# Redesigning a minibinder for a PC4/YdbC family protein

The target is a PC4/YdbC family ssDNA-binding protein from Microvirga sp. HBU67558.

Target sequence: MQRETPETIIATIPKNGSEEIRVRLNEYRRDYYVDLRVFAAFKSDDPERQPTKKGVSVHIGKLDELMDALVQARAEAERQGLLKHSEEQDWRALA

Starting binder: GKTLEFIFPPDGRYYVIVEPLTEDEDIARKILAGFAYAILAYLFSDDDEDENMTADELREFIEEEYKKYVNKIDKIYDLSIEEIN

Structure prediction before any mutation:
């Protein structure tokens, strides 16, 4: 019944072996939202991950505030050791 | 206009507004960053115990994650949670 307008996947962020976080641009009732949401694969051989309830949608008019807050949140998360260099960390850490 | 506004899980029925209650722009940005940190912690969490939070449980979850980012809670913000439907 409820047909959301087309979504645009902006980025995919690894989370764990079966889950990823997708950054999407969704349109709803003539407004745009940036959606940050966990997608999970239920079948081990199915490449199609499905959206889960674990996510948030931020109105596009608040994007600048969100970006600034995320930059600061990332810096603090790194200071507390929460992110563990989610990119190329394991070979770096051996050095 | 310095607020963050979310549609928040677990069931996507809550509209959440965070408004800093300070005129100090550096402190206001830190407050908003703390709540953005709470979103990141939620998204990267591996548990799914938060599937059916009430509004009171959601408030407690958000504020607990915020406290981890901001070492001290002074309640110089307004956290409004409204059920959308």
């Amino acid at each position: 019944m409820q047909r959301e307008t087309p979504e645009t996947i902006i980025a995919t962020i690894p989370k764990n072996g079966s889950e990823e976080i997708r950054v999407r641009l969704n349109e709803y009732r003539r407004d745009y939202y940036v959606d940050l949401r966990v997608f999970a694969a239920f079948k081990s051989d199915d490449p199609e991950r499905q959206p889960t309830k674990k996510g948030v949608s931020v109105h596009i008019g608040k994007l600048d505030e969100l970006m600034d807050a995320l930059v600061q949140a990332r810096a603090e998360a790194e200071r507390q050791g929460l992110l563990k260099h989610s990119e190329e960390q394991d070979w770096r850490a051996l050095a | 206009g310095k607020t963050l506004e979310f549609i928040f899980p677990p069931d996507g029925r809550y509209y959440v507004i965070v408004e800093p209650l300070t005129e100090d722009e550096d402190i206001a940005r830190k407050i908003l960053a703390g709540f953005a940190y709470a979103i990141l912690a939620y998204l990267f969490s591996d548990d799914d115990e938060d599937e059916n939070m009430t509004a009171d449980e959601l408030r407690e979850f958000i504020e607990e994650e915020y406290k981890k980012y901001v070492n001290k809670i002074d309640k110089i913000y307004d956290l409004s949670i409204e059920e959308i439907n």

All structures and binding effects here are computed, and none has been tested experimentally.

## 1. L32E/K68R

The starting binder is our first reference. Its L32 grazes target A69, and its K68 grazes target Q80.

The mutant gives a predicted loss and cannot be placed reliably. Such light contacts explain little, though glutamate may be a poor neighbor for nonpolar A69.

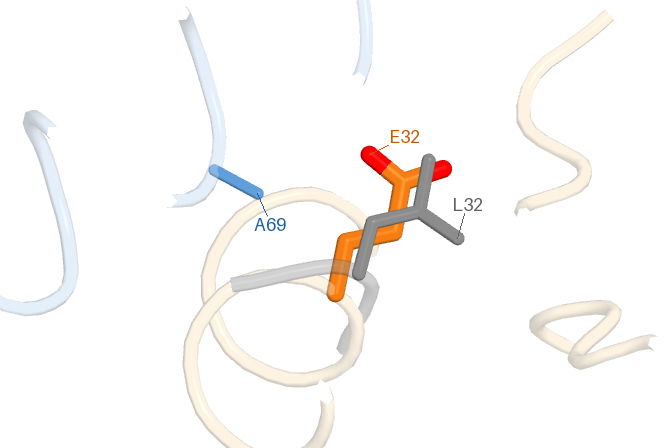
L32E beside target A69, with the old side chain gray, the new one orange and target residues blue. Only one of the repeated predictions is pictured each time, with dashes for its possible hydrogen bonds; only those that persist from model to model count as bonds in the text.

## 2. G1F/A33L

Binder G1 brushes target K62, while A33, in the binder's first helix, sits against target A69 and Q72.

The predicted loss is large, with no dependable pose. Leucine may be too bulky where two helices meet, but the new phenylalanine could also contribute.

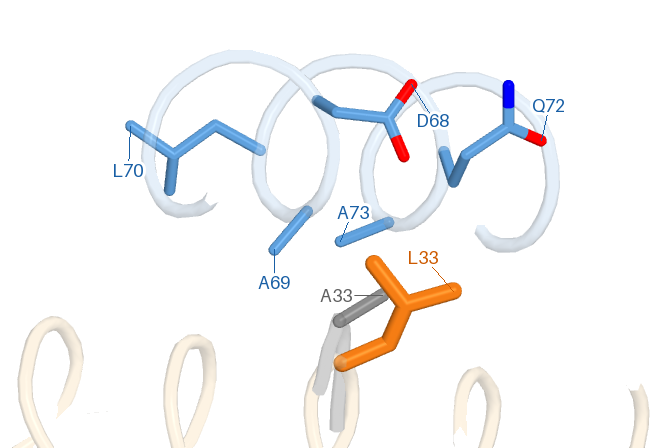
A33L near target A69, Q72 and A73.

## 3. P9E/A55K

P9, just past the binder's first strand, rests on target G55 and V56. Binder A55 has no lasting target contact.

A large predicted gain makes this mutant the reference. E9 forms a salt bridge with target R37, the likeliest cause, since K55 stays out of contact. Elsewhere, binder L4 picks up target A69, and binder R29 loses its bridge to target D68.

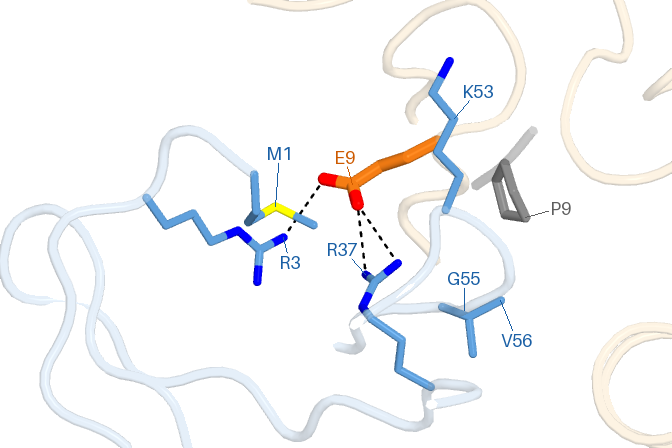
P9E with target R37, G55 and V56.

## 4. P10A/Y42S

Binder P10 lightly meets target K53, and binder Y42 lies across target K54, G55 and V56.

This pair brings a large predicted loss and an uncertain pose. Serine probably cannot cover the surface the aromatic ring did, although removing the proline may also loosen its loop.

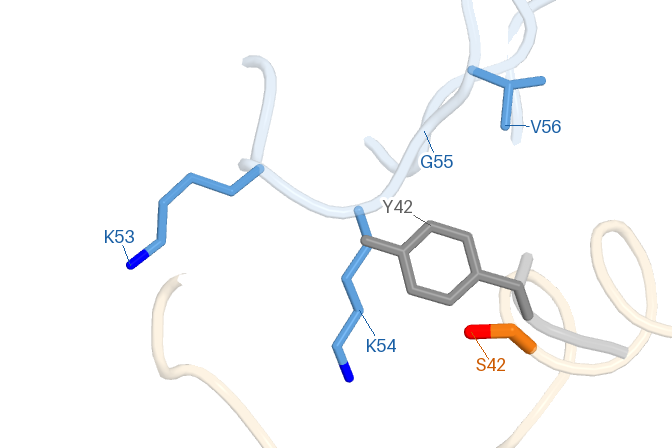
Y42S beside target K53 through V56.

## 5. I7K/D50N

Binder I7 contacts target Y33 and pairs backbones with target S57. Binder D50 leans on target K54 and forms a salt bridge with it.

The result is a large predicted loss. K7 keeps the backbone hydrogen bond but loses Y33, and N50 only skims K54. Branched, nonpolar isoleucine plausibly suits this strand better than lysine, though the two effects are not separated.

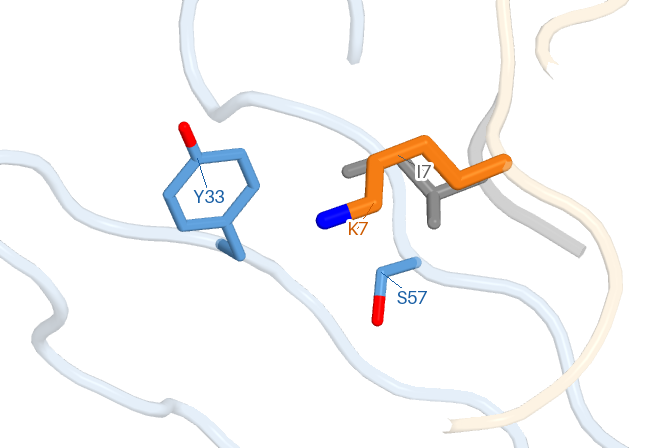
I7K with target Y33 and S57.

## 6. L32E/L43I

Binder L32 grazes target A69. Binder L43 nestles against target L36 and G55, and its backbone hydrogen-bonds to target K15.

Again the predicted loss is large. E32 still grazes A69, while I43 keeps K15 and L36 but trades G55 for target I21 and V56. Binder L4 loses A69. The site may prefer leucine's shape, but L32E also appeared in an earlier loss.

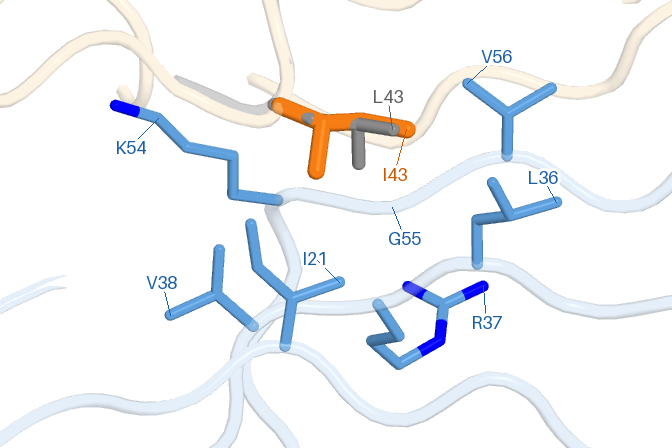
L43I among target I21, L36, G55 and V56.

## 7. R29N/L43S

Binder R29 lies against target Q72, and binder L43 contacts target K15, L36 and G55.

The mutant suffers a large predicted loss, and its placement is unresolved. Small, polar serine would leave a hydrophobic patch unfilled, and asparagine may fall short of Q72.

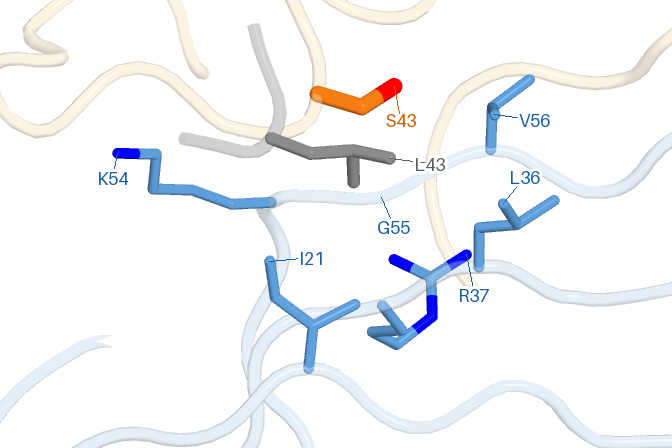
L43S near target I21, L36 and G55.

## 8. A33I/S45D

In the reference, binder A33 meets target Q72 and A73. The backbone of binder S45 hydrogen-bonds to target K15 and K54.

A large predicted loss follows, without a trustworthy pose. Both bulkier replacements at 33 now accompany losses, suggesting little room there, though neither was tested alone.

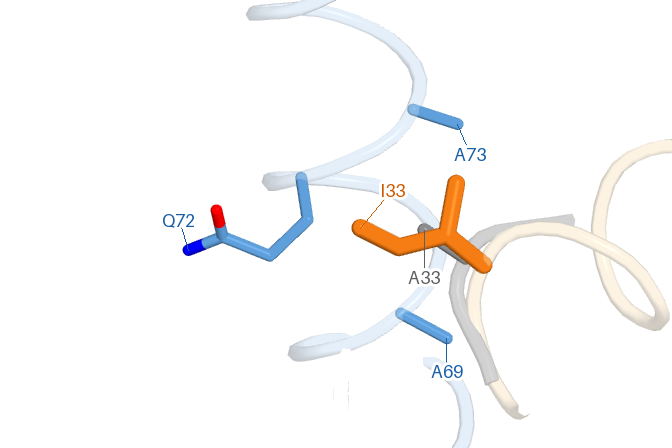
A33I facing target A69, Q72 and A73.

## 9. T54N/Y69F

Binder T54 makes no consistent target contact, while Y69, in the binder's third helix, rests on target A73 and E76.

These modest substitutions produce a large predicted loss and no reliable complex. The old contacts do not explain it, since phenylalanine retains the ring.

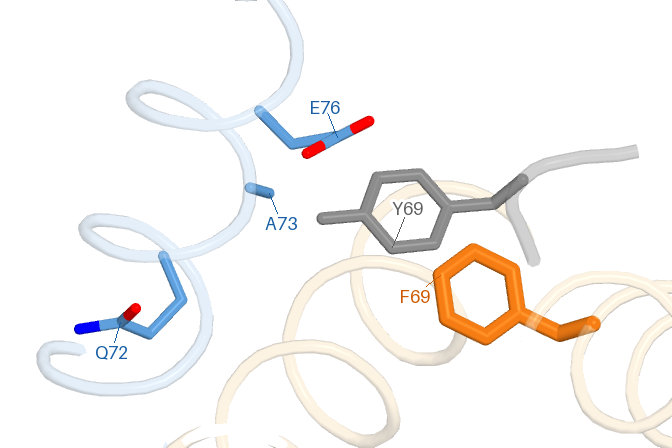
Y69F overlaid on the reference pose, near target Q72, A73 and E76.

## 10. F44L/D46Y

Binder F44 presses against target I13 and I21. Binder D46 forms a salt bridge with target K15 and a hydrogen bond with N16, but lies near the target's similarly charged E19.

The predicted loss is large, and the binding mode is unclear. Leucine may cover the two isoleucines less well, or tyrosine may crowd the loop.

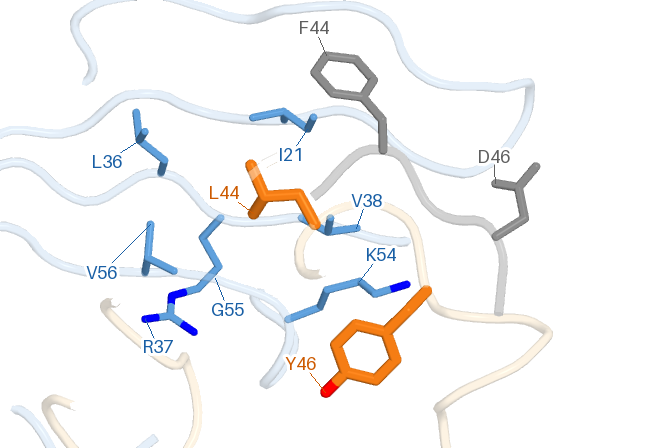
F44L/D46Y overlaid on the reference pose, with target I21, L36 and V56.

## 11. E5F/F44Q

Binder E5 lies along target K62 in a salt bridge, and binder F44 covers target I13 and I21.

Here too there is a large predicted loss with no settled pose. Polar glutamine is a poor match for isoleucines, so both mutants at 44 fit a preference for phenylalanine. E5F's share is unknown.

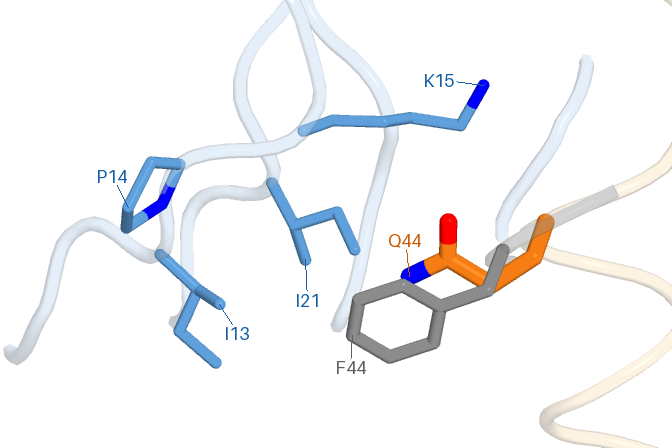
F44Q beside target I13, P14, K15 and I21.

## 12. L4H/E9A

Binder L4 sits on target E65 and A69, and binder E9 pairs with target R37.

The combination yields a large predicted loss and cannot be positioned with confidence. Alanine cannot form the salt bridge, and histidine is more polar than leucine, so either could be responsible.

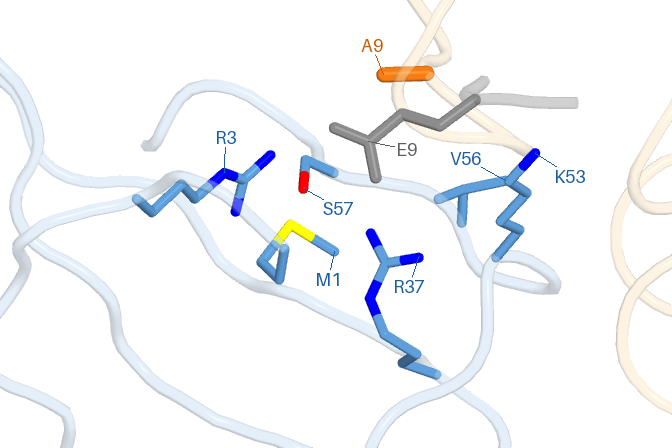
E9A overlaid on the reference pose, near target R37, V56 and S57.

## 13. F6Q/E9N

Binder F6 makes light contact with target S57, V58 and L66, while binder E9 bridges to target R37.

The outcome is a large predicted loss, with the pose in doubt. Neutral asparagine gives up the charge pair, as alanine did, but glutamine at 6 also removes a hydrophobic ring.

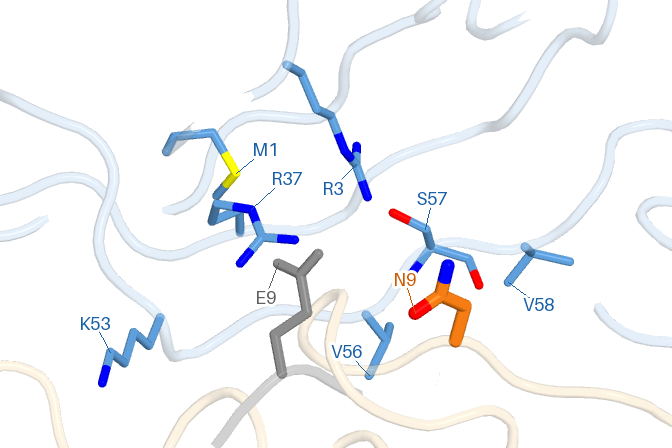
E9N overlaid on the reference pose, near target R37, S57 and V58.

## 14. R13I/Y15K

Binder R13, in a loop, brushes target Y28. Y15, on the binder's second strand, has no persistent target contact.

This mutant earns a predicted gain and becomes the reference. Neither new residue steadily touches the target. Binder I7 gains target M1, while binder E5 loses its packing and salt bridge with target K62. The contacts offer no clear explanation, so the benefit may be indirect.

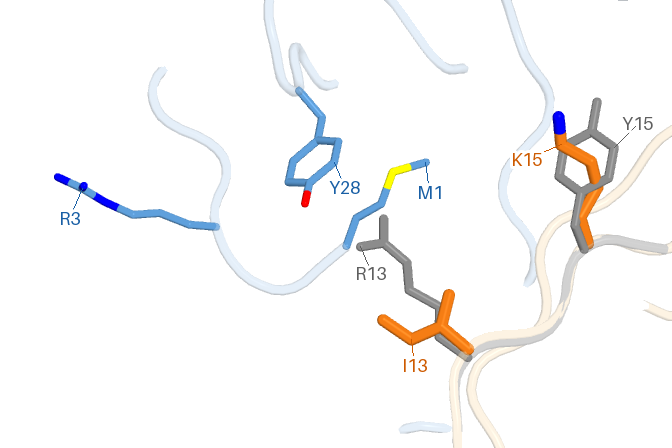
R13I/Y15K with target M1, R3 and Y28.

## 15. L43V/S45W

Binder L43 contacts target L36 and G55. Its backbone bonds to target K15, and that of binder S45 to both K15 and K54.

The pair gives a predicted loss. W45 keeps both bonds, but V43 loses K15 and L36, settling against target I21, G55 and V56. Binder I7 and E9 also lose target M1, and binder Y42 loses V56. Like isoleucine, valine branches close to the backbone and may fit less well than leucine.

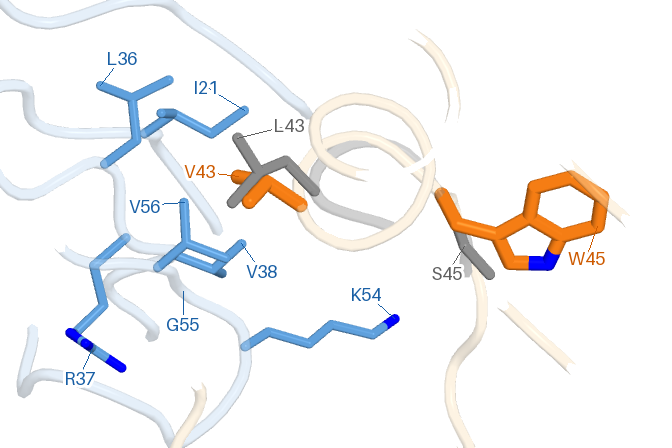
L43V/S45W near target I21, L36, K54 and V56.

## 16. D46N/E51V

Binder D46 sits near the negative charge of target E19, and binder E51 leans on target K54.

Predicted binding is essentially unchanged, so the reference stays. N46 removes the like-charge pairing and hydrogen-bonds to target N16, while V51 still contacts K54. Neither acid appears essential, unless opposing effects cancel.

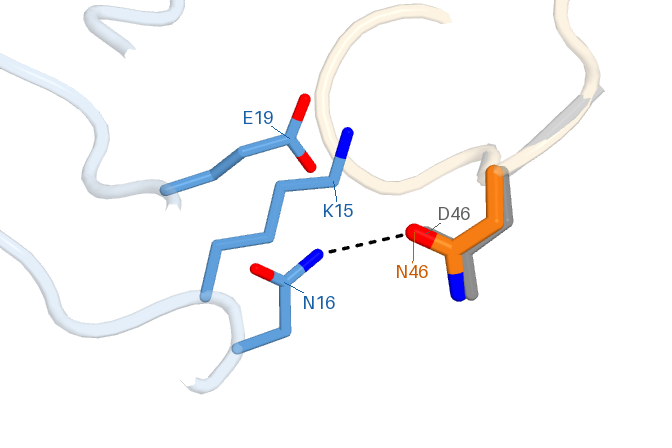
D46N with target K15, N16 and E19.

## 17. L4R/E51D

Binder L4 lies against target E65, L66 and A69, and binder E51 against target K54.

A large predicted loss comes with an unreliable pose. Position 51 accepted valine, so suspicion falls on placing a charge against nonpolar L66 and A69, although aspartate is not cleared.

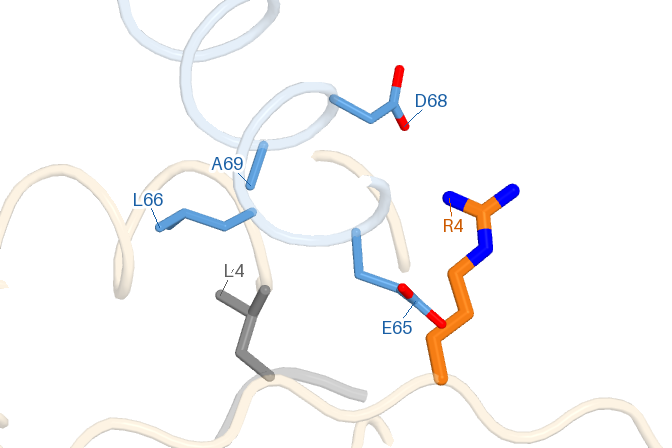
L4R overlaid on the reference pose, near target E65, L66, D68 and A69.

## 18. D50L/Y69L

Binder D50 contacts target K54 and forms a salt bridge with it. Binder Y69 rests on target A73 and E76.

A predicted gain carries both substitutions forward. L69 keeps A73 and E76, adds target A77 and makes a backbone hydrogen bond to target Q80. L50 only skims K54, binder I7 loses side-chain packing with target S57, and binder N52 loses a hydrogen bond to target K53. Leucine may fit this helix face better than either aromatic ring, and the D50 bridge looks dispensable.

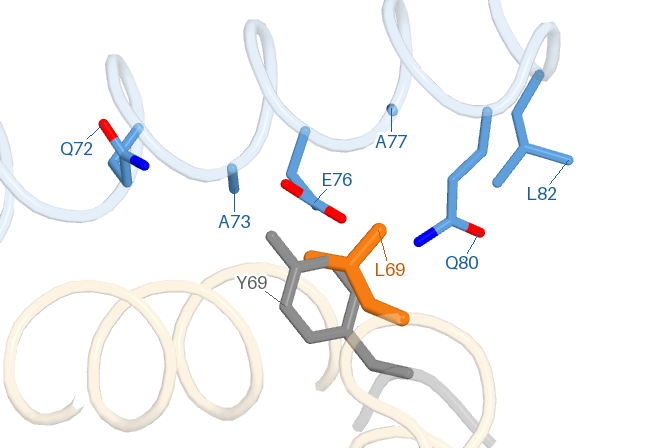
Y69L against target A73, E76, A77 and Q80.

## What this target wants

The best design carries P9E/R13I/Y15K/D50L/A55K/Y69L, with a large predicted gain over the start and a confidently modeled interface.

Final binder: GKTLEFIFEPDGIYKVIVEPLTEDEDIARKILAGFAYAILAYLFSDDDELENMTKDELREFIEEEYKKLVNKIDKIYDLSIEEIN

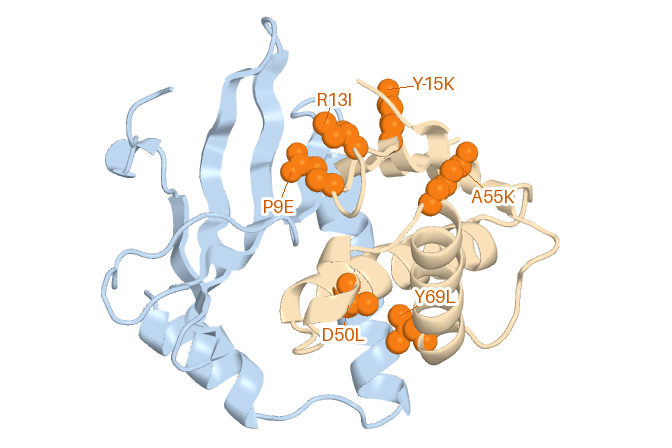
The final complex, with the target pale blue, the binder pale orange and substituted side chains as orange spheres.

Every substitution was tested with a partner, so individual preferences are inferences. Along the binder's first strand, the predictions favor hydrophobic L4, F6 and I7, with I7 pairing backbones with target S57. Just beyond, they favor glutamate at 9, opposite target R37.

In the binder's first helix, they favor a small alanine at 33, tyrosine at 42 over target K54 to V56, leucine at 43 against target L36, and phenylalanine at 44 on target I13 and I21. The backbone of binder 43, 45 and 47 supplies hydrogen bonds to target K15 and K54. At binder 69, leucine is favored against the target's A73 to Q80 stretch, while binder 46, 50 and 51 can do without their charges.

The predictions argue against bulk at binder 33, polar or charged side chains at 4, 6, 7, 43 and 44, isoleucine or valine at 43, shrinking Y42, and neutralizing E9.